# Substitutions in a helical minibinder against a Phreatobacter BLUF protein

The starting design was a 64-residue minibinder, modelled with two helices lying against a BLUF domain-containing protein from Phreatobacter.

Target: MDRTTDTRDPRMSDTTDLMRLTYFSRHDLPCDADGFNPAFTAIEQVAVPRNGDIGVTGFLICARAWFAQVIEGPAASIEQLYAEIEGDPRHHSLQVVEHIAAERRLFPDWHMAIGHASPQAGMVFATLDFSEVEAPHGRQPRDFHDLATDLAALKRLTD

Starting design: SREEAIEAYVRQLEELAPEAMEAAERRARAEGSTLSPAETREVEEDIRRTLGRFLRRYMELLDR

A model of the two together, with the target as the first chain:
Amino acid sequence: MDRTTDTRDPRMSDTTDLMRLTYFSRHDLPCDADGFNPAFTAIEQVAVPRNGDIGVTGFLICARAWFAQVIEGPAASIEQLYAEIEGDPRHHSLQVVEHIAAERRLFPDWHMAIGHASPQAGMVFATLDFSEVEAPHGRQPRDFHDLATDLAALKRLTD
Amino acid sequence: SREEAIEAYVRQLEELAPEAMEAAERRARAEGSTLSPAETREVEEDIRRTLGRFLRRYMELLDR
């Protein structure tokens, strides 16, 4: 419990004790032909304001049968958020890929952005050797960072 | 062939470039502004860099 966080400038804590947590999990939500399910939007609608309130940024990968997420922020915020993620009934079989101190945010512009397995995103998954369906067991943290970074770049190009 | 696959992907990426510039202009208008000539060049370079990275990753996949 780090309490010296100054409410006048919430970004001060983001630079002094920044943590990054990356996980993947399985979901059973049906996806349409474009790889989309309305639940993904519902997740985003809750996550954006909540992450903003607690100094968290990140990116959520919504594949056809699995999620992966990179979240970044103060250690206490990451612990609080991860506990909520663990209890979320929309997914299961969660595996943490990394939980480390970070020197800088990978996704500073997003309190939460979502990239799903659209037709255009399919090439990004394929070029980084991710299945859209099979959960990404055995992959390294860098692989998830690269996938999330490329999906974020695609999202910025098309939104 | 490898060459044909690359050319097809390049055509897909080239179709994204004008859409990406239009998206950047929409974001500026939403903030009450427009892109200056310098900002436009920066956006164009960012787009080119991103699409170049996508192409390099695709070429690496084809070589595996």
């Amino acid at each position: 419990m780090d309490r010296t966080t100054d409410t006048r400038d919430p970004r001060m804590s983001d630079t002094t004790d920044l943590m990054r947590l990356t996980y993947f999990s399985r979901h059973d939500l049906p996806c349409d032909a474009d790889g989309f399910n309305p639940a993904f939007t519902a997740i985003e609608q809750v996550a954006v304001p909540r992450n903003g309130d607690i100094g968290v940024t990140g990116f959520l990968i919504c594949a056809r049968a699995w999620f992966a997420q990179v979240i970044e922020g103060p250690a206490a915020s990451i612990e609080q958020l991860y506990a909520e993620i663990e209890g979320d009934p929309r997914h299961h079989s969660l595996q943490v890929v990394e939980h480390i101190a970070a020197e800088r945010r990978l996704f500073p512009d997003w309190h939460m952005a979502i990239g799903h397995a659209s037709p255009q995103a399919g090439m990004v998954f394929a070029t980084l050797d991710f299945s859209e369906v099979e959960a990404p067991h055995g992959r390294q943290p860098r692989d998830f960072h690269d996938l999330a970074t490329d999906l974020a770049a695609l999202k910025r190009l098309t939104d | 062939s490898r060459e044909e696959a690359i050319e097809a992907y390049v055509r897909q990426l080239e179709e994204l470039a004008p859409e990406a510039m239009e998206a950047a202009e929409r974001r500026a208008r939403a903030e009450g502004s427009t892109l200056s000539p310098a900002e436009t060049r920066e956006v164009e370079e960012d787009i080119r860099r991103t699409l170049g990275r996508f192409l390099r990753r695709y070429m690496e996949l084809l070589d595996r």

On the binder's first helix, Tyr9 rested on target Met123, Ala20 met Leu157, and Arg27 hydrogen-bonded to the backbone of Arg156. On its second, Ile47 and Thr50 touched target Leu157, Phe54 lay over Asp150 and Leu154, and Tyr58 and Leu61 met Thr127. Binder Arg53 and Arg57 formed salt bridges with target Asp150, and Arg57 also reached Asp146.

All structures and binding outcomes here were computed, not measured. Each step began from the working design, the best so far, and was compared with it. Substitutions always refer to binder residues.

## The middle of the first helix

Step 1 was Glu19→Ile, at a residue that only grazed target Leu157. Predicted binding improved greatly. Ile19 lay against target Gln120, and contacts shifted elsewhere: binder Tyr9 hydrogen-bonded to Thr127, Leu13 met Met123 and Leu16 met Leu154, while Ile47 left Leu157. Removing a negative charge near an acidic surface may have let the helix settle more closely. Ile19 entered the working design.

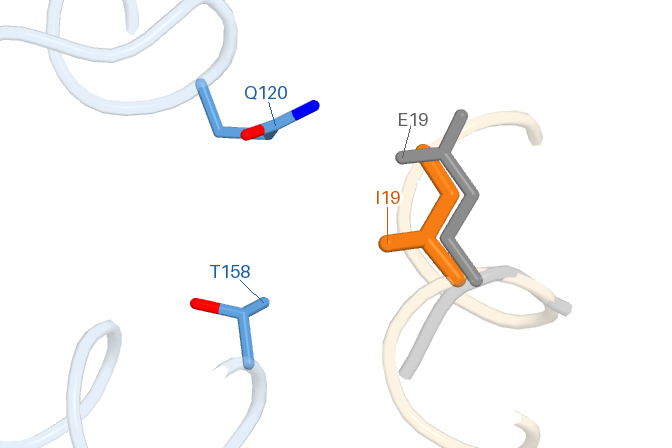
Glu19→Ile near target Gln120 and Thr158, with the old binder laid onto the new pose; the old side chain is gray, the new one orange and target residues blue. These views use one predicted model apiece and draw its polar contacts as dashes; only those that persist from model to model count as bonds in the text.

Step 2, Ala20→Ser, altered a methyl group resting on target Leu157. The modelled interaction weakened. Serine kept that contact and added a hydrogen bond to the leucine's backbone, which perhaps did not repay the cost of taking a hydroxyl out of water. Ala20 stayed.

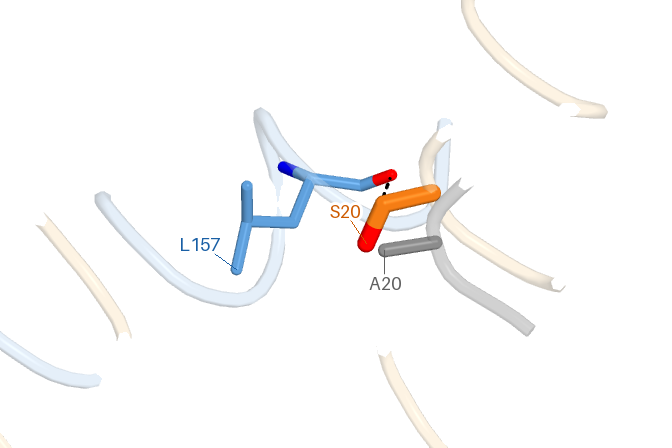
Ala20→Ser beside target Leu157.

## The second helix and its neighbors

Step 3 combined Tyr58→Phe and Leu61→Lys. Both old residues touched target Thr127, and Leu61 also met Asp129. The binder was predicted to grip more tightly. Both replacements kept the Thr127 contact, and Lys61 added a salt bridge to Asp129 and a hydrogen bond to the Ala126 backbone. Binder Ile19 also reached Thr158. An amine plausibly suited the aspartate better than leucine had, though neither substitution was tested alone. Both were carried forward.

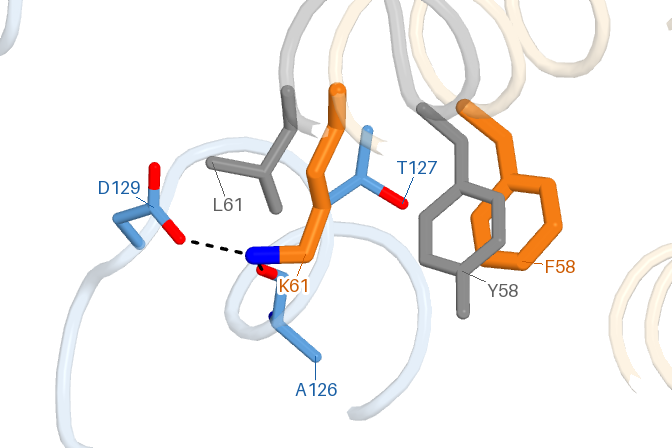
Leu61→Lys and Tyr58→Phe with target Ala126, Thr127 and Asp129.

Step 4, Phe58→Ile, replaced the ring lying on target Thr127. Computed affinity was roughly conserved. Ile58 only brushed Met123 and Thr127. Binder Phe54 gained contact with Met123 and Val124, while Tyr9 traded its Thr127 hydrogen bond for simple contact. The ring appeared dispensable, but without a gain Phe58 stayed.

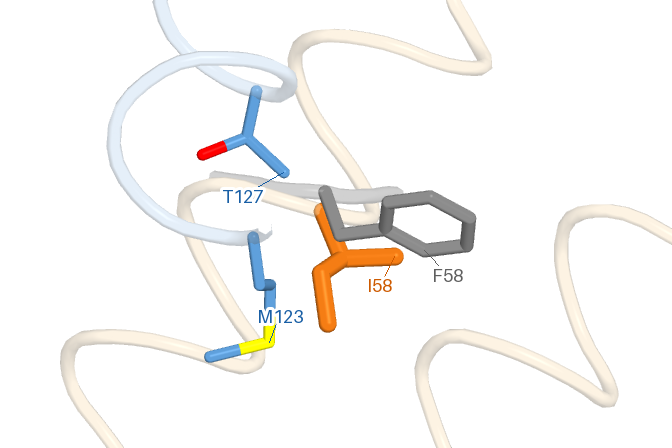
Phe58→Ile near target Met123 and Thr127.

Step 5 was Arg57→Tyr. The arginine lay against target Thr127 and Leu128 and formed salt bridges with Asp146 and Asp150. Predicted binding deteriorated sharply. Tyr57 touched only Asp150, and a neutral ring probably could not replace a positive charge between those carboxylates. Arg57 was retained.

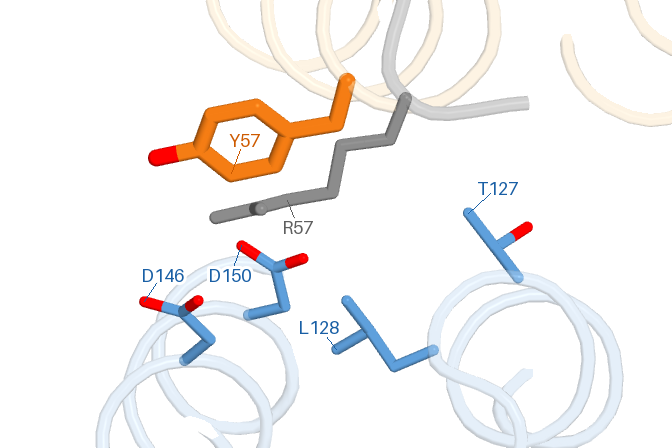
Arg57→Tyr among target Thr127, Leu128, Asp146 and Asp150.

Step 6 paired Tyr9→Trp with Phe58→Asp. Tyr9 touched target Met123 and hydrogen-bonded to Thr127, which Phe58 also contacted. The interaction was predicted to weaken. Trp9 kept Met123 but lost the hydrogen bond, and Asp58 stayed against Thr127. Binder Gln12 gained contacts with Pro119 and Gln120, but Leu16 left Leu154 and Arg57 lost its Asp146 salt bridge. Either the larger ring or the new acid could have unsettled the interface, and neither was kept.

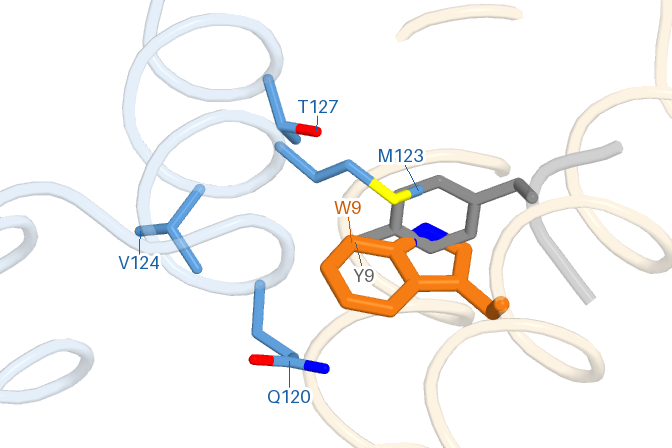
Tyr9→Trp with target Gln120, Met123, Val124 and Thr127.

## Along the first helix and across to the second

Step 7, Ala23→Glu, changed a small residue against target Thr158. The expected grip loosened. Glu23 still touched Thr158, so the contacts offered little explanation. Crowding, or repulsion from nearby Asp159, was possible. Ala23 stayed.

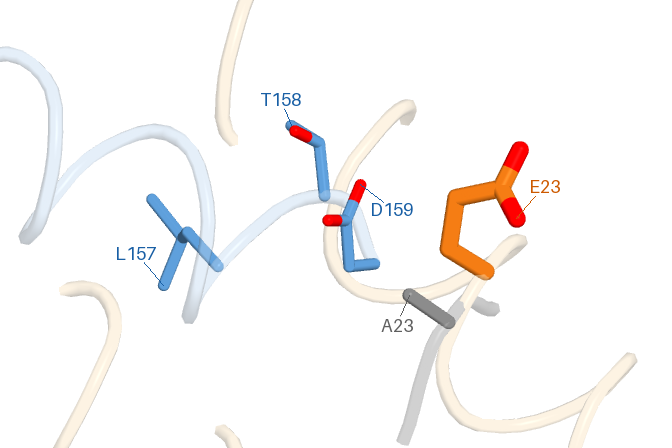
Ala23→Glu beside target Leu157, Thr158 and Asp159.

Step 8 was Leu16→Tyr, where leucine contacted target Gln120 and Leu154. Predicted affinity was compromised. Tyr16 touched Gln120 and Met123 and hydrogen-bonded to the Gln120 backbone, but no longer met Leu154. The long ring seemed to fit less well than a compact aliphatic group, and it was dropped.

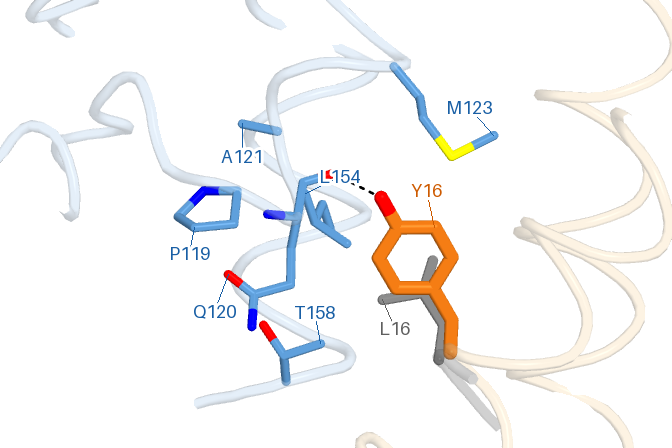
Leu16→Tyr among target Pro119, Gln120, Ala121, Met123, Leu154 and Thr158.

Step 9 combined Gln12→Met, at a contact with target Met123, and Arg57→Lys, at the salt bridges to Asp146 and Asp150. Predicted binding remained comparable. Met12 still touched Met123. Lys57 kept only Asp150 as a partner, salt bridge included, and binder Lys61 lost its backbone hydrogen bond. Preserving the positive charge may have sufficed, although methionine could have masked a loss. Neither was adopted.

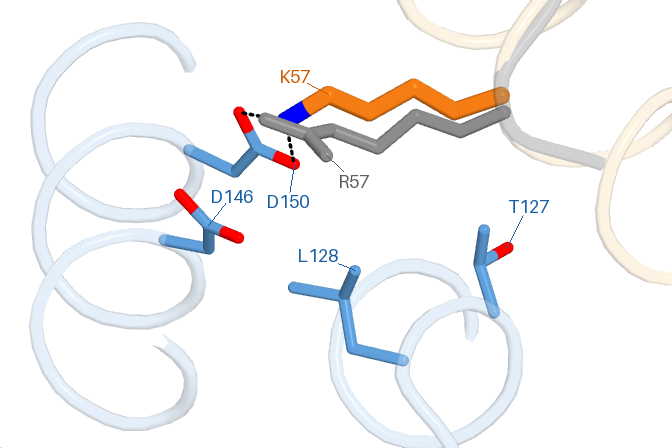
Arg57→Lys with target Thr127, Leu128, Asp146 and Asp150.

Step 10 paired Ile19→Val with Ser33→Ala. Ile19 touched target Thr158, while Ser33 sat in a loop with no lasting target contact. The modelled interaction persisted essentially unaltered. Val19 only skimmed Thr158, and Ala33 stayed clear of the target. This suggested that losing glutamate in step 1 had mattered more than isoleucine's exact size. The working design stood.

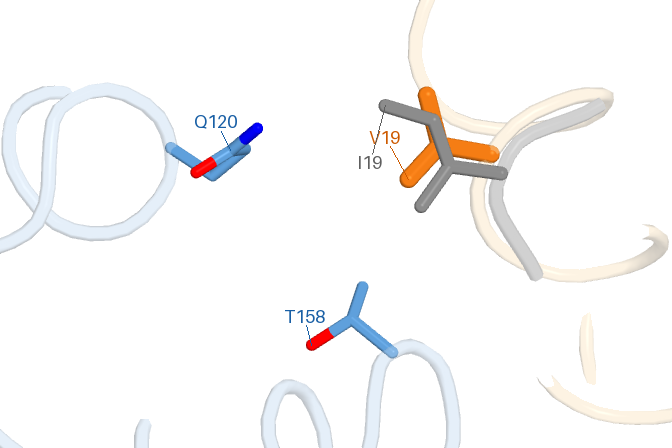
Ile19→Val near target Gln120 and Thr158.

Step 11 made Leu16→Glu and Ile47→Leu. Leu16 met target Gln120 and Leu154, and Ile47 touched Leu157 in this comparison. The binder was predicted to grip far more loosely. Leu47 kept Leu157, but Glu16 held only Gln120. Binder Tyr9 lost Met123 and Thr127, and Ala20 lost Leu157, despite a new hydrogen bond from Gln12 to the Gln120 backbone. A carboxylate in a hydrophobic site was the likelier cause, though it was not isolated. Both were discarded.

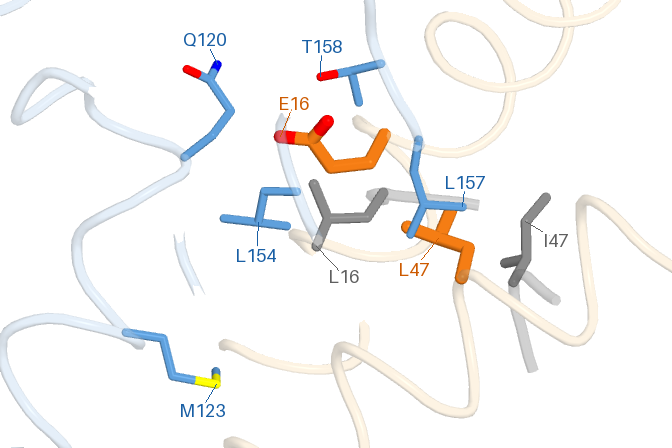
Leu16→Glu and Ile47→Leu with target Gln120, Met123, Leu154, Leu157 and Thr158.

Step 12 combined Arg26→His and Arg57→Leu. Arg26 hydrogen-bonded to the backbone of target Thr158, and Arg57 bridged Asp146 and Asp150. Computed affinity was severely compromised. His26 made no stable contact, and Leu57 merely grazed Thr127 and Asp150. The lost salt bridges echoed step 5, though the change at 26 may have contributed. Both arginines stayed.

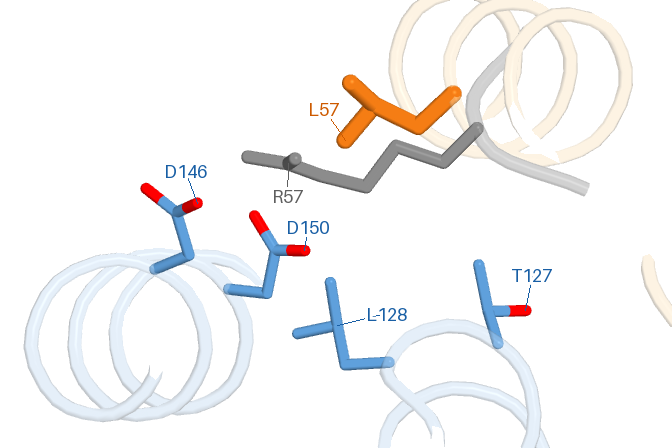
Arg57→Leu among target Thr127, Leu128, Asp146 and Asp150.

## The faces around target Met123, Leu154 and Thr158

Step 13, Leu16→Ile, reshaped the side chain against target Gln120 and Leu154. Predicted binding improved. Ile16 kept both partners, and binder Phe54 gained Val124. That contact had also appeared in poorer variants, so it could not explain the gain alone. Isoleucine's branching may simply have fitted the site better. Ile16 joined the working design.

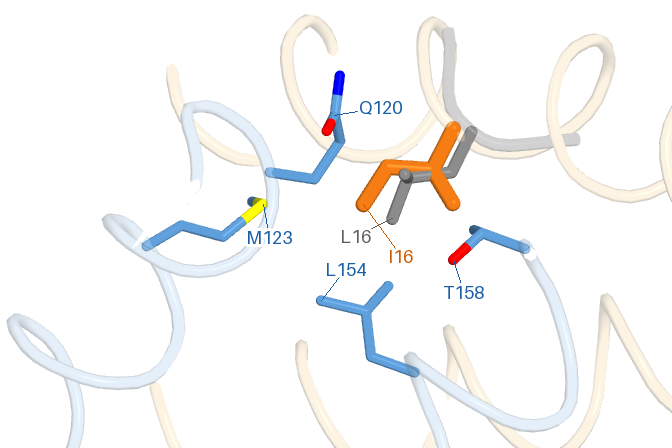
Leu16→Ile with target Gln120, Met123, Leu154 and Thr158.

Step 14 was Leu13→Tyr, at a residue resting on target Met123. The modelled interaction weakened greatly. Tyr13 found no steady partner, and binder Tyr9 lost both Met123 and Thr127. New contacts from Thr50 to target Ala153 and from Phe58 to Thr127 did not compensate. The ring was probably too bulky and displaced this stretch of helix. Leu13 stayed.

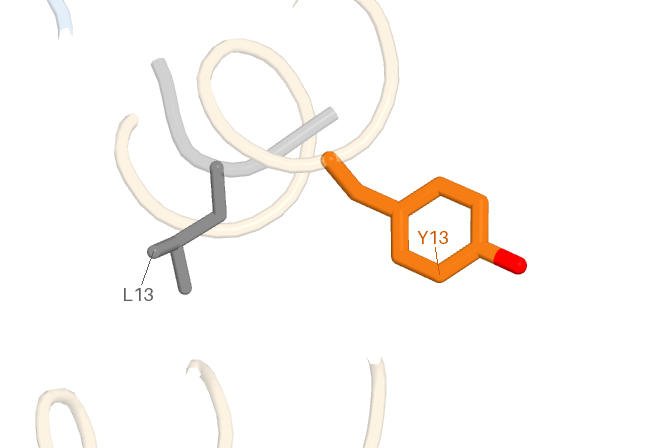
Leu13→Tyr, with the old binder laid onto the new pose and no target residue close enough to be drawn.

Step 15, Phe54→Tyr, added a hydroxyl to the ring against target Val124 and Asp150. The binder was expected to grip about as tightly. Tyr54 kept both contacts and hydrogen-bonded to the backbone at Asp150 and Leu154. Binder Ile47 gained Leu157, while Arg57 lost Leu128. The new bonds may only have offset the cost of burying the hydroxyl. Phe54 was retained.

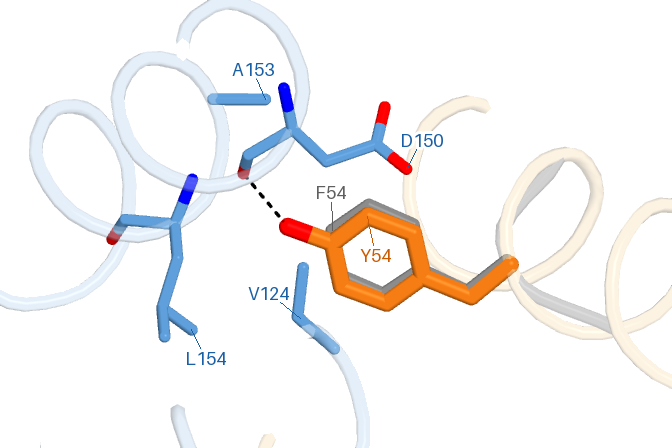
Phe54→Tyr among target Val124, Asp150, Ala153 and Leu154.

Step 16, Ala23→Met, lengthened the side chain touching target Thr158. Predicted affinity fell. Met23 kept that contact, but binder Arg57 lost Leu128 and Arg64 lost a salt bridge with Asp129. Since glutamate had also done worse here, limited room seemed a better explanation than charge alone. Ala23 stayed.

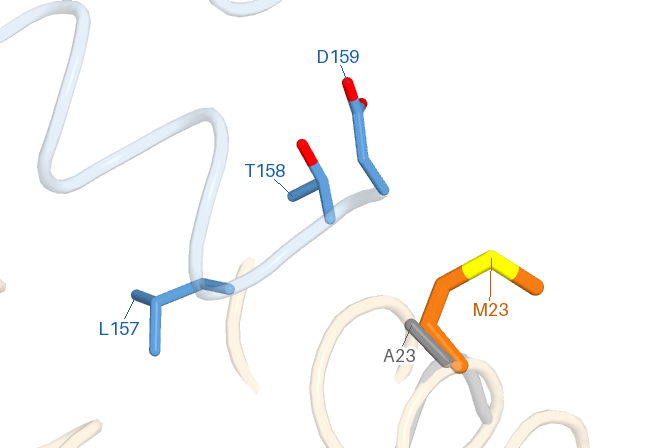
Ala23→Met beside target Leu157, Thr158 and Asp159.

## The whole interface

The best design came from step 13 and carried Leu16→Ile, Glu19→Ile, Tyr58→Phe and Leu61→Lys. It was predicted to bind far better than the start, with a confidently modelled interface.

Final design: SREEAIEAYVRQLEEIAPIAMEAAERRARAEGSTLSPAETREVEEDIRRTLGRFLRRFMEKLDR

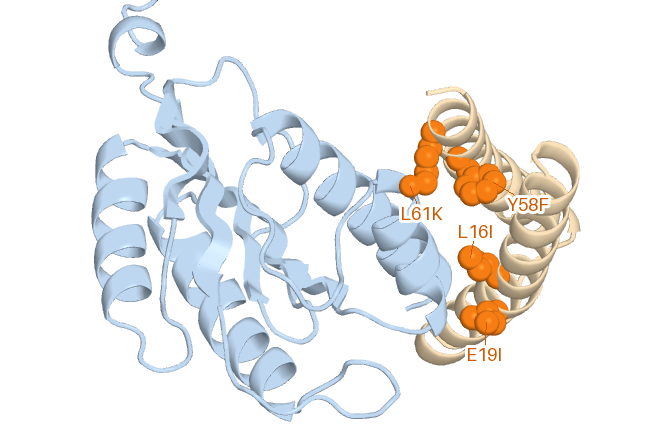
The final complex, with the target pale blue, the binder pale orange and side chains that differ from the start as orange spheres.

On the binder's first helix, the predictions favored compact nonpolar side chains: Leu13 against target Met123, Ile16 against Gln120 and Leu154, isoleucine or valine at 19, and alanines at 20 and 23 against Leu157 and Thr158. Binder Tyr9 supported this face by touching Met123 and hydrogen-bonding to Thr127.

On the second helix, they favored positive charge facing the target's aspartates, above all at 57, where arginine reached Asp146 and Asp150 and lysine appeared tolerable. Binder Lys61 and the terminal Arg64 paired with Asp129, while Arg53 paired with Asp150 and Asp46 with Arg156, though 46, 53 and 64 were never varied. Position 54 accepted phenylalanine or tyrosine, and 58 phenylalanine or isoleucine.

The predictions disfavored neutral residues at 57, tyrosine at 13 or 16, long side chains at 23, and glutamate at 19 and probably 16. Extra hydrogen bonds from 16, 20 or 54 brought no predicted gain, so close nonpolar fit and well-placed positive charge were the better guides.